The target was a carrier domain-containing protein from Paenibacillus. Its binding site spanned helices and loops, combining a hydrophobic patch with a serine and several acidic residues.

Target sequence: MTNTSIDSIYNQVVHVIGKIVKKSPENIVDDHQLIEDLGLDSLLFLDLLAELEAKFGFELSIDDFDPEYFHSVHSTVAFVKDRVQA

Starting antibody Fv: VH: EVQLVESGGGLVQPGGSLRLSCAASGFTLILYDIHWVRQAPGKGLEWVASIFAVLGVTSYADSVKGRFTISADTSKNTAYLQMNSLRAEDTAVYYCARLGHDRRYKGGYLDYWGQGTLVTVSS VL: DIQMTQSPSSLSASVGDRVTITCRASQSIDSRVAWYQQKPGKAPKLLIYSDSTLQSGVPSRFSGSRSGTDFTLTISSLQPEDFATYYCQQKNGFTLTFGQGTKVEIK

The predicted pose of the binder on its target:
């Protein structure tokens, strides 16, 4: 994830989310909730996680999951930023 | 190798409580929607509750909302159904089942079922 | 909110008959439907998912189809082991809805 900046991370995460939930990135806002606003379910979540891991080069252990990581677009971006910067 | 095993059923008085367990093996329980489905004697299947534990999501049928609580324990790979304020109409075989993953996001199906545990609510 | 109405509620048939069971959604749904077989004293068993895909190990005499809000399970040539109760099921978000069931009995 060599060229990744903070702004680039946000845009890349929103594009991944949009691909997974089948919405245009311009219709996705920071405070959208992935389940209630964007229609995430268990299969889409597994797809989302796989796409994020591949794009940003991290691996998340099931034992380290926190439901809040993927509550909203904002929390998802924050989670990815923490993993890329760590 | 995928298995779900229910336990905790039994005879209980109206107003009483029971906790059912759904022990999973062969897969990581919290990555799947786990459902409780019940069947009263001689009746059809009735959906009761679901949990998708990794995202902290629970859902309940109206007939049990406020009385039943679904939960999961990651370390034991087990889901639970806490049933309070039991009524005669809660008498049923209770199945736990796993939602299979549809490659298209528009649907879901219960690909593995336990054998069921009988709950009898009578005075 | 979405109701799944099965018809008929029961039917009698002979070995070799073609059997058709219909499940109707109360409104248009985008989700896919599953079909289950249940024999007395046993847990339900998945037959068909995603409207028309057979589960592994299910004989090819079973098929599923969709037309609008109507979903159909067909058994092309009924066998002795097919006498059972059949249920359709849809998923809406995190909730499921089952049809009332169709009992297939020997004539």
């Amino acid at each position: 994830m060599t060229n990744t900046s903070i702004d680039s991370i946000y845009n890349q995460v929103v594009h991944v989310i949009g691909k997974i939930v089948k919405k245009s990135p311009e219709n996705i806002v920071d405070d959208h909730q992935l389940i209630e606003d964007l229609g995430l379910d268990s299969l889409l979540f597994l797809d989302l996680l796989a796409e994020l891991e591949a794009k940003f080069g991290f691996e998340l252990s099931i034992d380290d999951f926190d439901p809040e990581y993927f509550h909203s677009v904002h929390s998802t971006v924050a989670f990815v930023k923490d993993r890329v910067q760590a | 190798e995928v298995q779900l095993v229910e336990s905790g059923g039994g005879l209980v008085q109206p107003g009483g409580s029971l906790r059912l367990s759904c022990a999973a093996s062969g897969f990581t329980l919290i990555l799947y929607d786990i459902h409780w489905v019940r069947q009263a004697p001689g009746k059809g299947l009735e959906w009761v509750a679901s949990i998708f534990a990794v995202l902290g999501v629970t859902s309940y049928a109206d007939s049990v909302k406020g009385r039943f609580t679904i939960s999961a324990d990651t370390s034991k790979n087990t889901a639970y159904l806490q049933m309070n304020s039991l009524r005669a109409e809660d008498t049923a075989v209770y199945y736990c089942a796993r939602l299979g993953h549809d490659r298209r996001y528009k649907g879901g199906y219960l690909d593995y079922w336990g054998q069921g545990t009988l709950v009898t609510v009578s005075s | 909110d979405i109701q799944m109405t099965q018809s008929p509620s029961s039917l009698s048939a002979s070995v070799g008959d073609r059997v058709t069971i219909t499940c109707r959604a109360s409104q248009s749904i985008d989700s896919r439907v599953a079909w289950y077989q249940q024999k007395p004293g046993k847990a339900p068993k998945l037959l068909i998912y995603s409207d028309s895909t057979l589960q592994s190990g299910v004989p090819s005499r079973f098929s599923g189809s969709r037309s609008g809000t109507d979903f159909t399970l067909t058994i092309s040539s009924l066998q002795p082991e097919d006498f059972a109760t059949y249920y359709c099921q849809q998923k809406n978000g995190f909730t499921l809805t089952f049809g009332q069931g169709t009992k297939v009995e020997i004539k």

Every complex described here was a computer model, and every binding outcome was predicted from those models rather than measured. Binder residues carry the prefix HC or LC, for heavy or light chain, while unprefixed residues belong to the target. Numbering is sequential along each chain and follows no antibody scheme.

In the starting model, HC T28 and HC I30 in CDR-H1 lay against I62, and HC D33 formed a hydrogen bond with S42. CDR-H2 gathered HC F52, HC V54 and HC L55 around F45, with these residues also reaching S42, F65 and I35, respectively. From CDR-H3, HC H101 rested on L43 and L46. This design served as the first running best.

The predicted outcome for the first candidate, LC F94W, was a large gain over the start. The phenylalanine in CDR-L3 had only grazed I35, L40 and D41, whereas tryptophan settled against I35, D41 and S42. Its larger ring system probably bridged a gap that phenylalanine left open, offering a broad face suited to this partly polar surface. The mutation was carried forward.

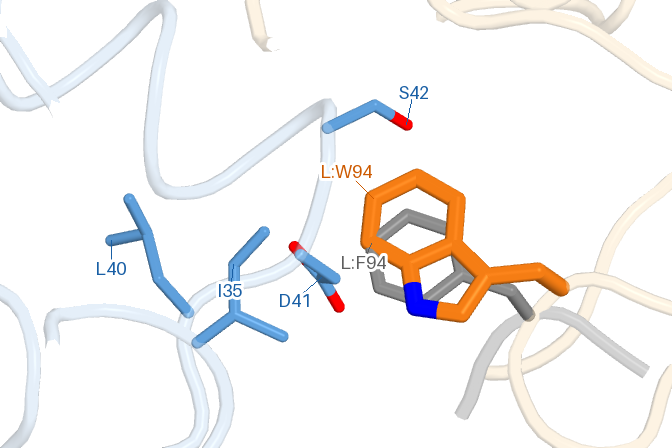
LC F94W beside target I35, L40, D41 and S42, with the old side chain in gray, the new one in orange and the target residues in blue. The close-ups each come from a single predicted structure, whose polar contacts are dashed; the description keeps to bonds found in a majority of the models.

The binder was next changed by HC D33E, and predicted binding improved. Glutamate kept the hydrogen bond that aspartate had made with S42 and also packed against that serine. Since the charge was unchanged, the likely benefit was reach: an extra methylene can add contact and let a carboxylate approach a hydroxyl more comfortably. This candidate became the running best.

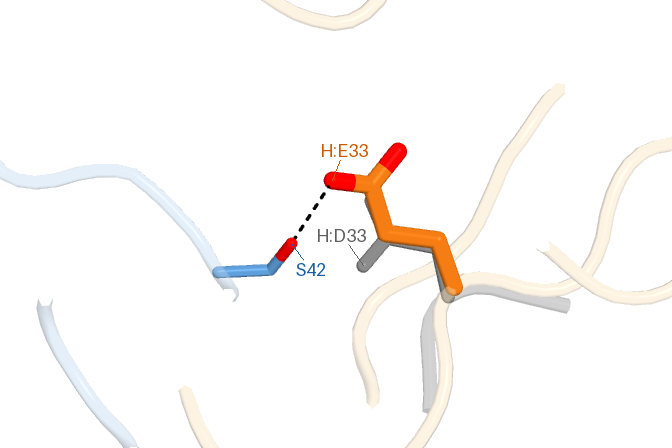
HC D33E with target S42.

When HC F52Y + HC L99M + HC R103K was introduced, binding was predicted to weaken sharply. Beforehand, HC F52 had packed against S42 and F45, HC L99 had brushed S42, and HC R103 had formed a salt bridge with D47. The mutant could not be placed reliably on the target, so its contacts were unknown. An added hydroxyl might have crowded the aromatic contact, or lysine might have paired less well with D47, but no single mutation could be blamed. The set was dropped.

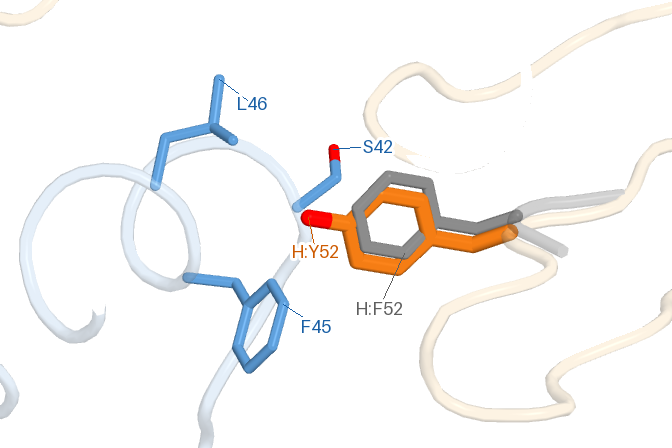
HC F52Y with target S42, F45 and L46.

Against the running best, the computed outcome for HC L55I was a loss. Leucine had rested on F45, and isoleucine touched F70 as well, so the contacts alone did not explain the decline. Isoleucine branches closer to the backbone, which may have suited this part of CDR-H2 less well despite its equal size. Leucine was retained.

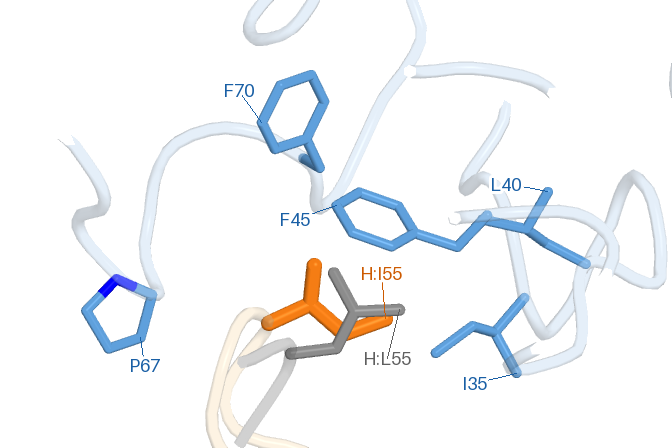
HC L55I among target I35, L40, F45, P67 and F70.

The next candidate carried HC T28W, and what followed was a severe impairment of predicted binding. Threonine had contacted I62, while tryptophan spread across S61, I62 and F65. Elsewhere, HC L31 gained contact with F65 and HC L55 with I35, but LC W94 lost its packing against S42. The bulky ring may have shifted the antibody toward one side of the site at the expense of the other. The mutation was not kept.

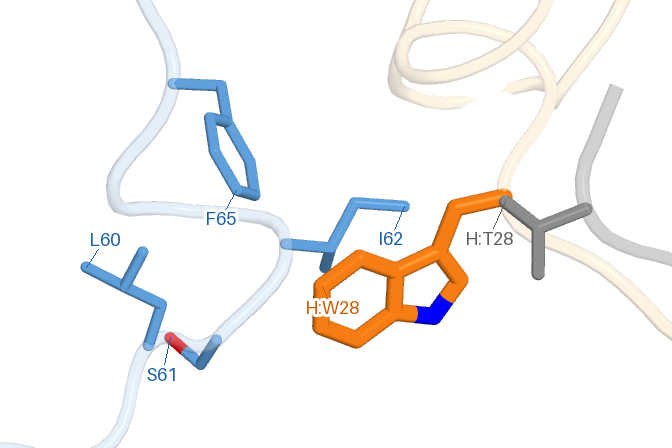
HC T28W beside target L60, S61, I62 and F65.

With HC F52I introduced, modelled binding became much weaker. Phenylalanine had lain against both S42 and F45, but isoleucine reached only S42. Once again HC L31 picked up F65 and HC L55 picked up I35, while LC W94 lost S42. Removing the contact between aromatic rings was a plausible cause, since a smaller aliphatic side chain cannot present the same flat surface. The running best stood.

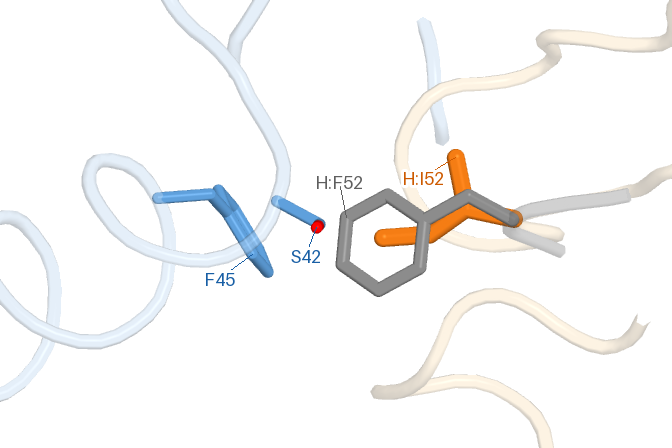
HC F52I with target S42 and F45.

For HC V54L, the predicted outcome relative to the running best was a wash. Valine and leucine both packed against F45 and F65, and HC F52 added a contact with L46. This hydrophobic spot apparently had room for another carbon without rewarding it. Valine stayed.

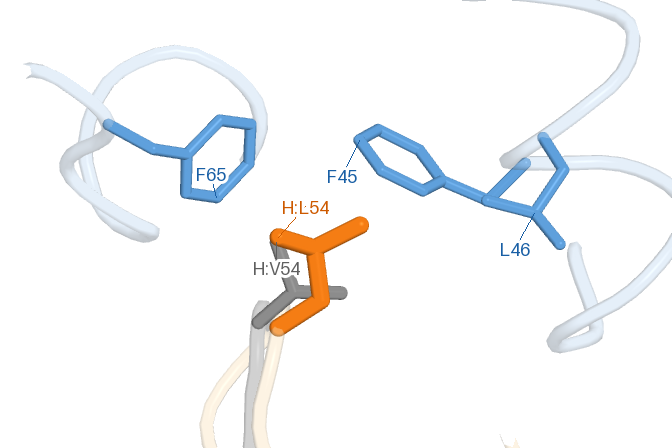
HC V54L near target F45, L46 and F65.

Changing the binder by HC G56L had no net effect on computed binding. Glycine had only skimmed P67, whereas leucine leaned on its ring. A side chain could evidently fit here, although the added contact may have been too peripheral to matter, or offset by the loss of glycine's backbone freedom. Glycine was kept.

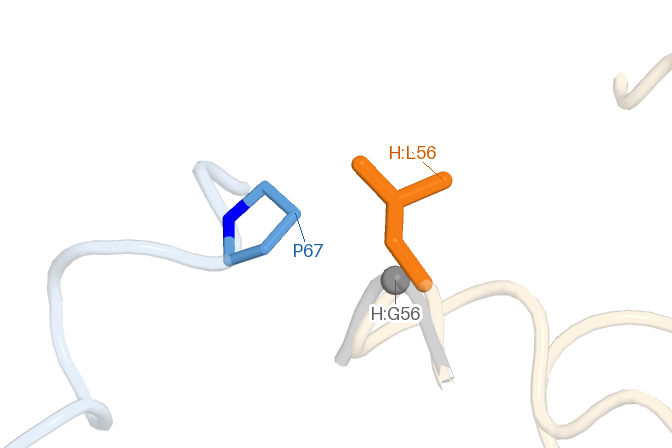
HC G56L beside target P67.

Once HC L31I + HC L55I + HC G56P was introduced, binding was expected to fall steeply. HC L31 had grazed L46, and its replacement grazed both L46 and I62. HC I55 kept F45 and added I35, while HC P56 remained as marginal to P67 as glycine had been. These small differences did not account for the result. HC L55I had already been unfavorable alone, and proline might have further strained the loop by restricting its backbone, but their shares could not be separated. None of the mutations was retained.

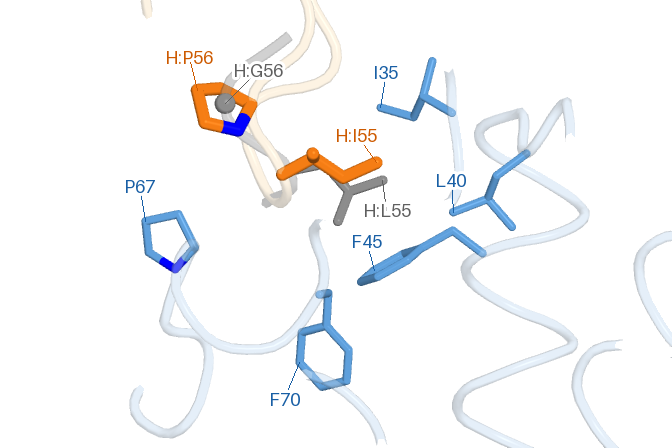
HC L55I + HC G56P with target I35, L40, F45, P67 and F70.

The modelled outcome for HC L29F + HC G100E + LC G93R, compared with the running best, was a gain. Neither heavy-chain position made lasting contact with the target before or after mutation. LC G93 had made none either, but arginine lay against G39 and formed a hydrogen bond with the backbone of L40. Elsewhere, HC I30 and the framework residue HC T74 gained contact with F65, HC V54 lost it, and HC L55 gained I35.

Arginine's long side chain and hydrogen-bond donors are well suited to reaching an exposed loop backbone, which made it a plausible contributor. The heavy-chain mutations could also have helped by reshaping their loops, so the credit belonged to the set. All three entered the running best.

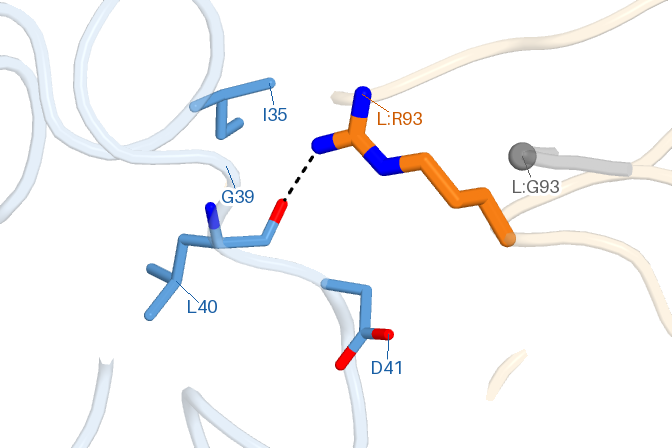
LC G93R beside target I35, G39, L40 and D41.

The binder then received HC I30Y + HC L55A + HC G56N, and predicted binding was greatly impaired. Tyrosine preserved the contacts of HC I30 with I62 and F65 and added a hydrogen bond to the I62 backbone. Asparagine packed against P67, which glycine had hardly reached. Alanine, however, touched only F45, where leucine had by now covered I35, F45 and F70.

Around these mutations, HC V54 regained F65, HC V57 met I35 and LC R93 formed a hydrogen bond with the G39 backbone, while HC R103 lost its packing against L46. The new contacts may have failed to repay the hydrophobic surface lost with leucine, although alanine was never tested alone. The candidate was set aside.

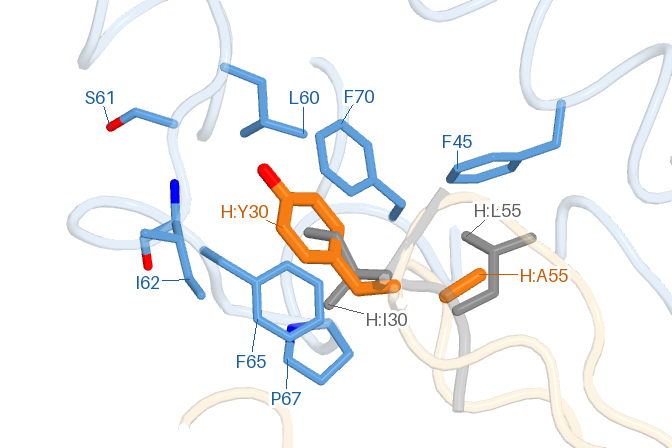
HC I30Y + HC L55A with target F45, L60, S61, I62, F65, P67 and F70.

When HC I34M was introduced, computed binding stayed about the same. Neither isoleucine nor methionine engaged the target in any sustained way, consistent with an exchange of similar hydrophobic residues away from the interface. The mutation was not carried forward.

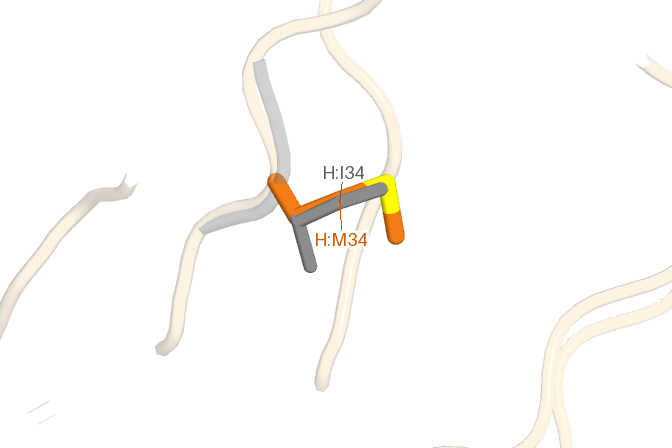
HC I34M, with no target residue close enough to be drawn.

The predicted outcome for HC L55F was a large loss against the running best. Leucine had fitted against I35, F45 and F70, but the phenylalanine variant yielded no trustworthy arrangement of the complex. A rigid ring may have been too bulky for that space. Taken with the isoleucine result, this suggested that the position depended on shape as well as hydrophobicity. Leucine remained.

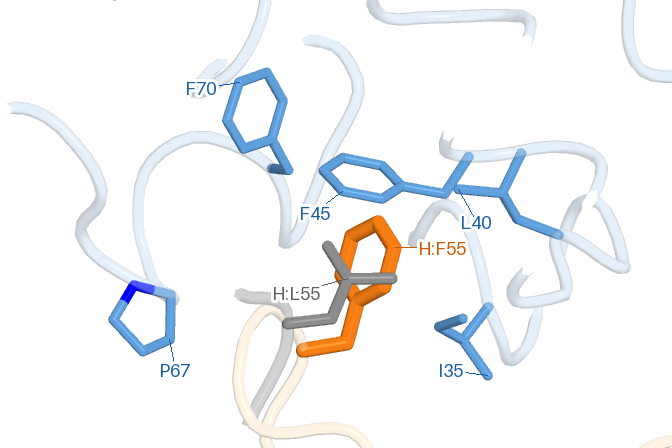
HC L55F among target I35, L40, F45, P67 and F70.

The binder was changed by the reversion LC W94F, and a large impairment of modelled binding followed. Tryptophan had packed against D41 and S42, whereas phenylalanine contacted I35 and D41. HC V54 gained F65 and HC V57 gained I35, but HC L55 lost F70, HC T74 lost F65 and HC R103 lost L46. The larger ring therefore seemed to matter both for covering S42 and for seating the rest of the antibody. Tryptophan was kept.

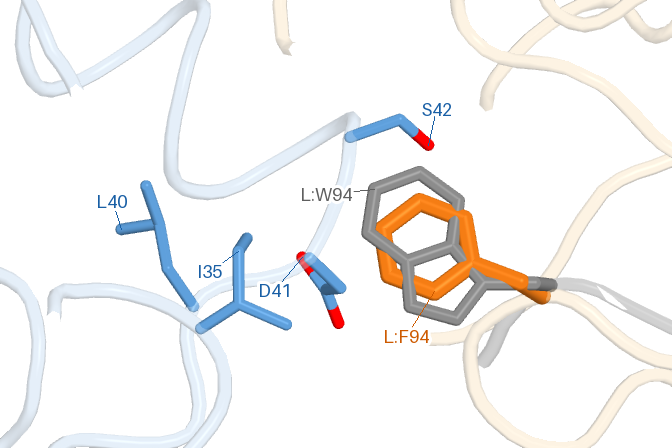
LC W94F beside target I35, L40, D41 and S42.

With HC L55I + HC K106R + LC R93K in place, binding was predicted to weaken greatly. Isoleucine kept leucine's contacts with I35, F45 and F70, and the arginine at HC 106 traded a faint touch on L43 for one on D41. Lysine at LC 93 lost both the packing against G39 and the hydrogen bond to the L40 backbone. HC F52 gained L46 and HC V57 gained I35. Positive charge alone seemed insufficient to preserve the contacts of LC R93, but the presence of the unfavorable HC L55I prevented assigning the decline to lysine. The running best was unchanged.

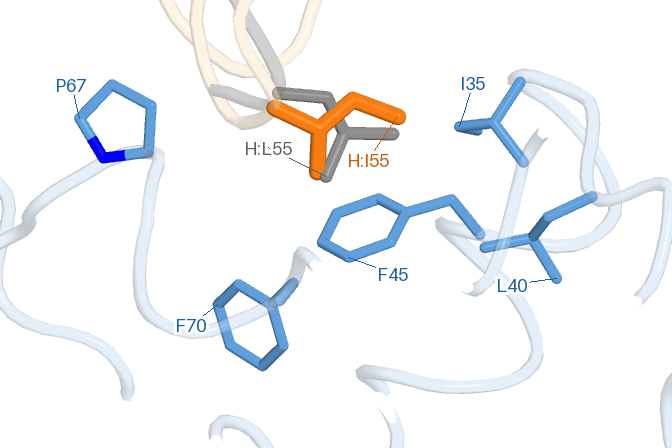
HC L55I with target I35, L40, F45, P67 and F70.

For LC S31N, the computed outcome against the running best was a wash. Neither serine nor asparagine at this CDR-L1 position held a stable contact with the target. HC L55 lost its contact with I35, with no evident cost. Serine was retained.

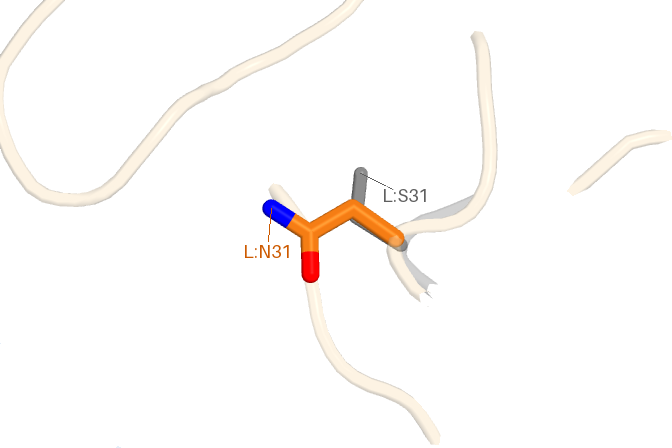
LC S31N, with no target residue near enough to be drawn.

The best design overall thus carried HC L29F + HC D33E + HC G100E + LC G93R + LC F94W. It was predicted to bind far better than the start, and its interface was modelled with confidence.

Final sequence: VH: EVQLVESGGGLVQPGGSLRLSCAASGFTFILYEIHWVRQAPGKGLEWVASIFAVLGVTSYADSVKGRFTISADTSKNTAYLQMNSLRAEDTAVYYCARLEHDRRYKGGYLDYWGQGTLVTVSS VL: DIQMTQSPSSLSASVGDRVTITCRASQSIDSRVAWYQQKPGKAPKLLIYSDSTLQSGVPSRFSGSRSGTDFTLTISSLQPEDFATYYCQQKNRWTLTFGQGTKVEIK

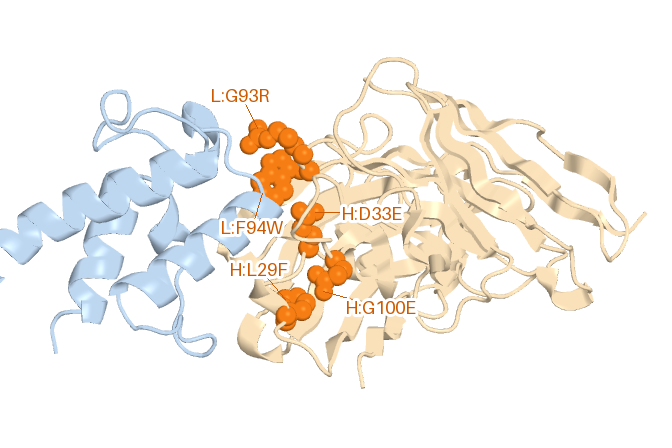
The whole final complex, with the target in pale blue, the binder in pale orange and the side chains that differ from the start as orange spheres.

Against this target, the predictions favored a closely fitted hydrophobic surface around F45, supplied by phenylalanine at HC 52, leucine at HC 55 and either valine or leucine at HC 54. Around S42 they favored longer reach, with glutamate at HC 33 for hydrogen bonding and tryptophan at LC 94 to cover D41 and S42. Arginine at LC 93 engaged the loop at G39 and L40, although its predicted benefit was seen only together with HC F29 and HC E100. In the final model, HC H101 also bonded to S42 and lay against L43, HC R103 paired with D47 and joined HC L31 on L46, and HC I30 covered I62 and shared F65 with HC T74.

The predictions argued against isoleucine at HC 52, isoleucine or phenylalanine at HC 55, tryptophan at HC 28 and a return to phenylalanine at LC 94. They also gave reason for caution with proline in CDR-H2 and with lysine in place of the contacting arginines, though these appeared only in combinations. Added contact was often neutral or accompanied a loss, and the favored designs were those that extended their reach around S42 while preserving the fit around F45.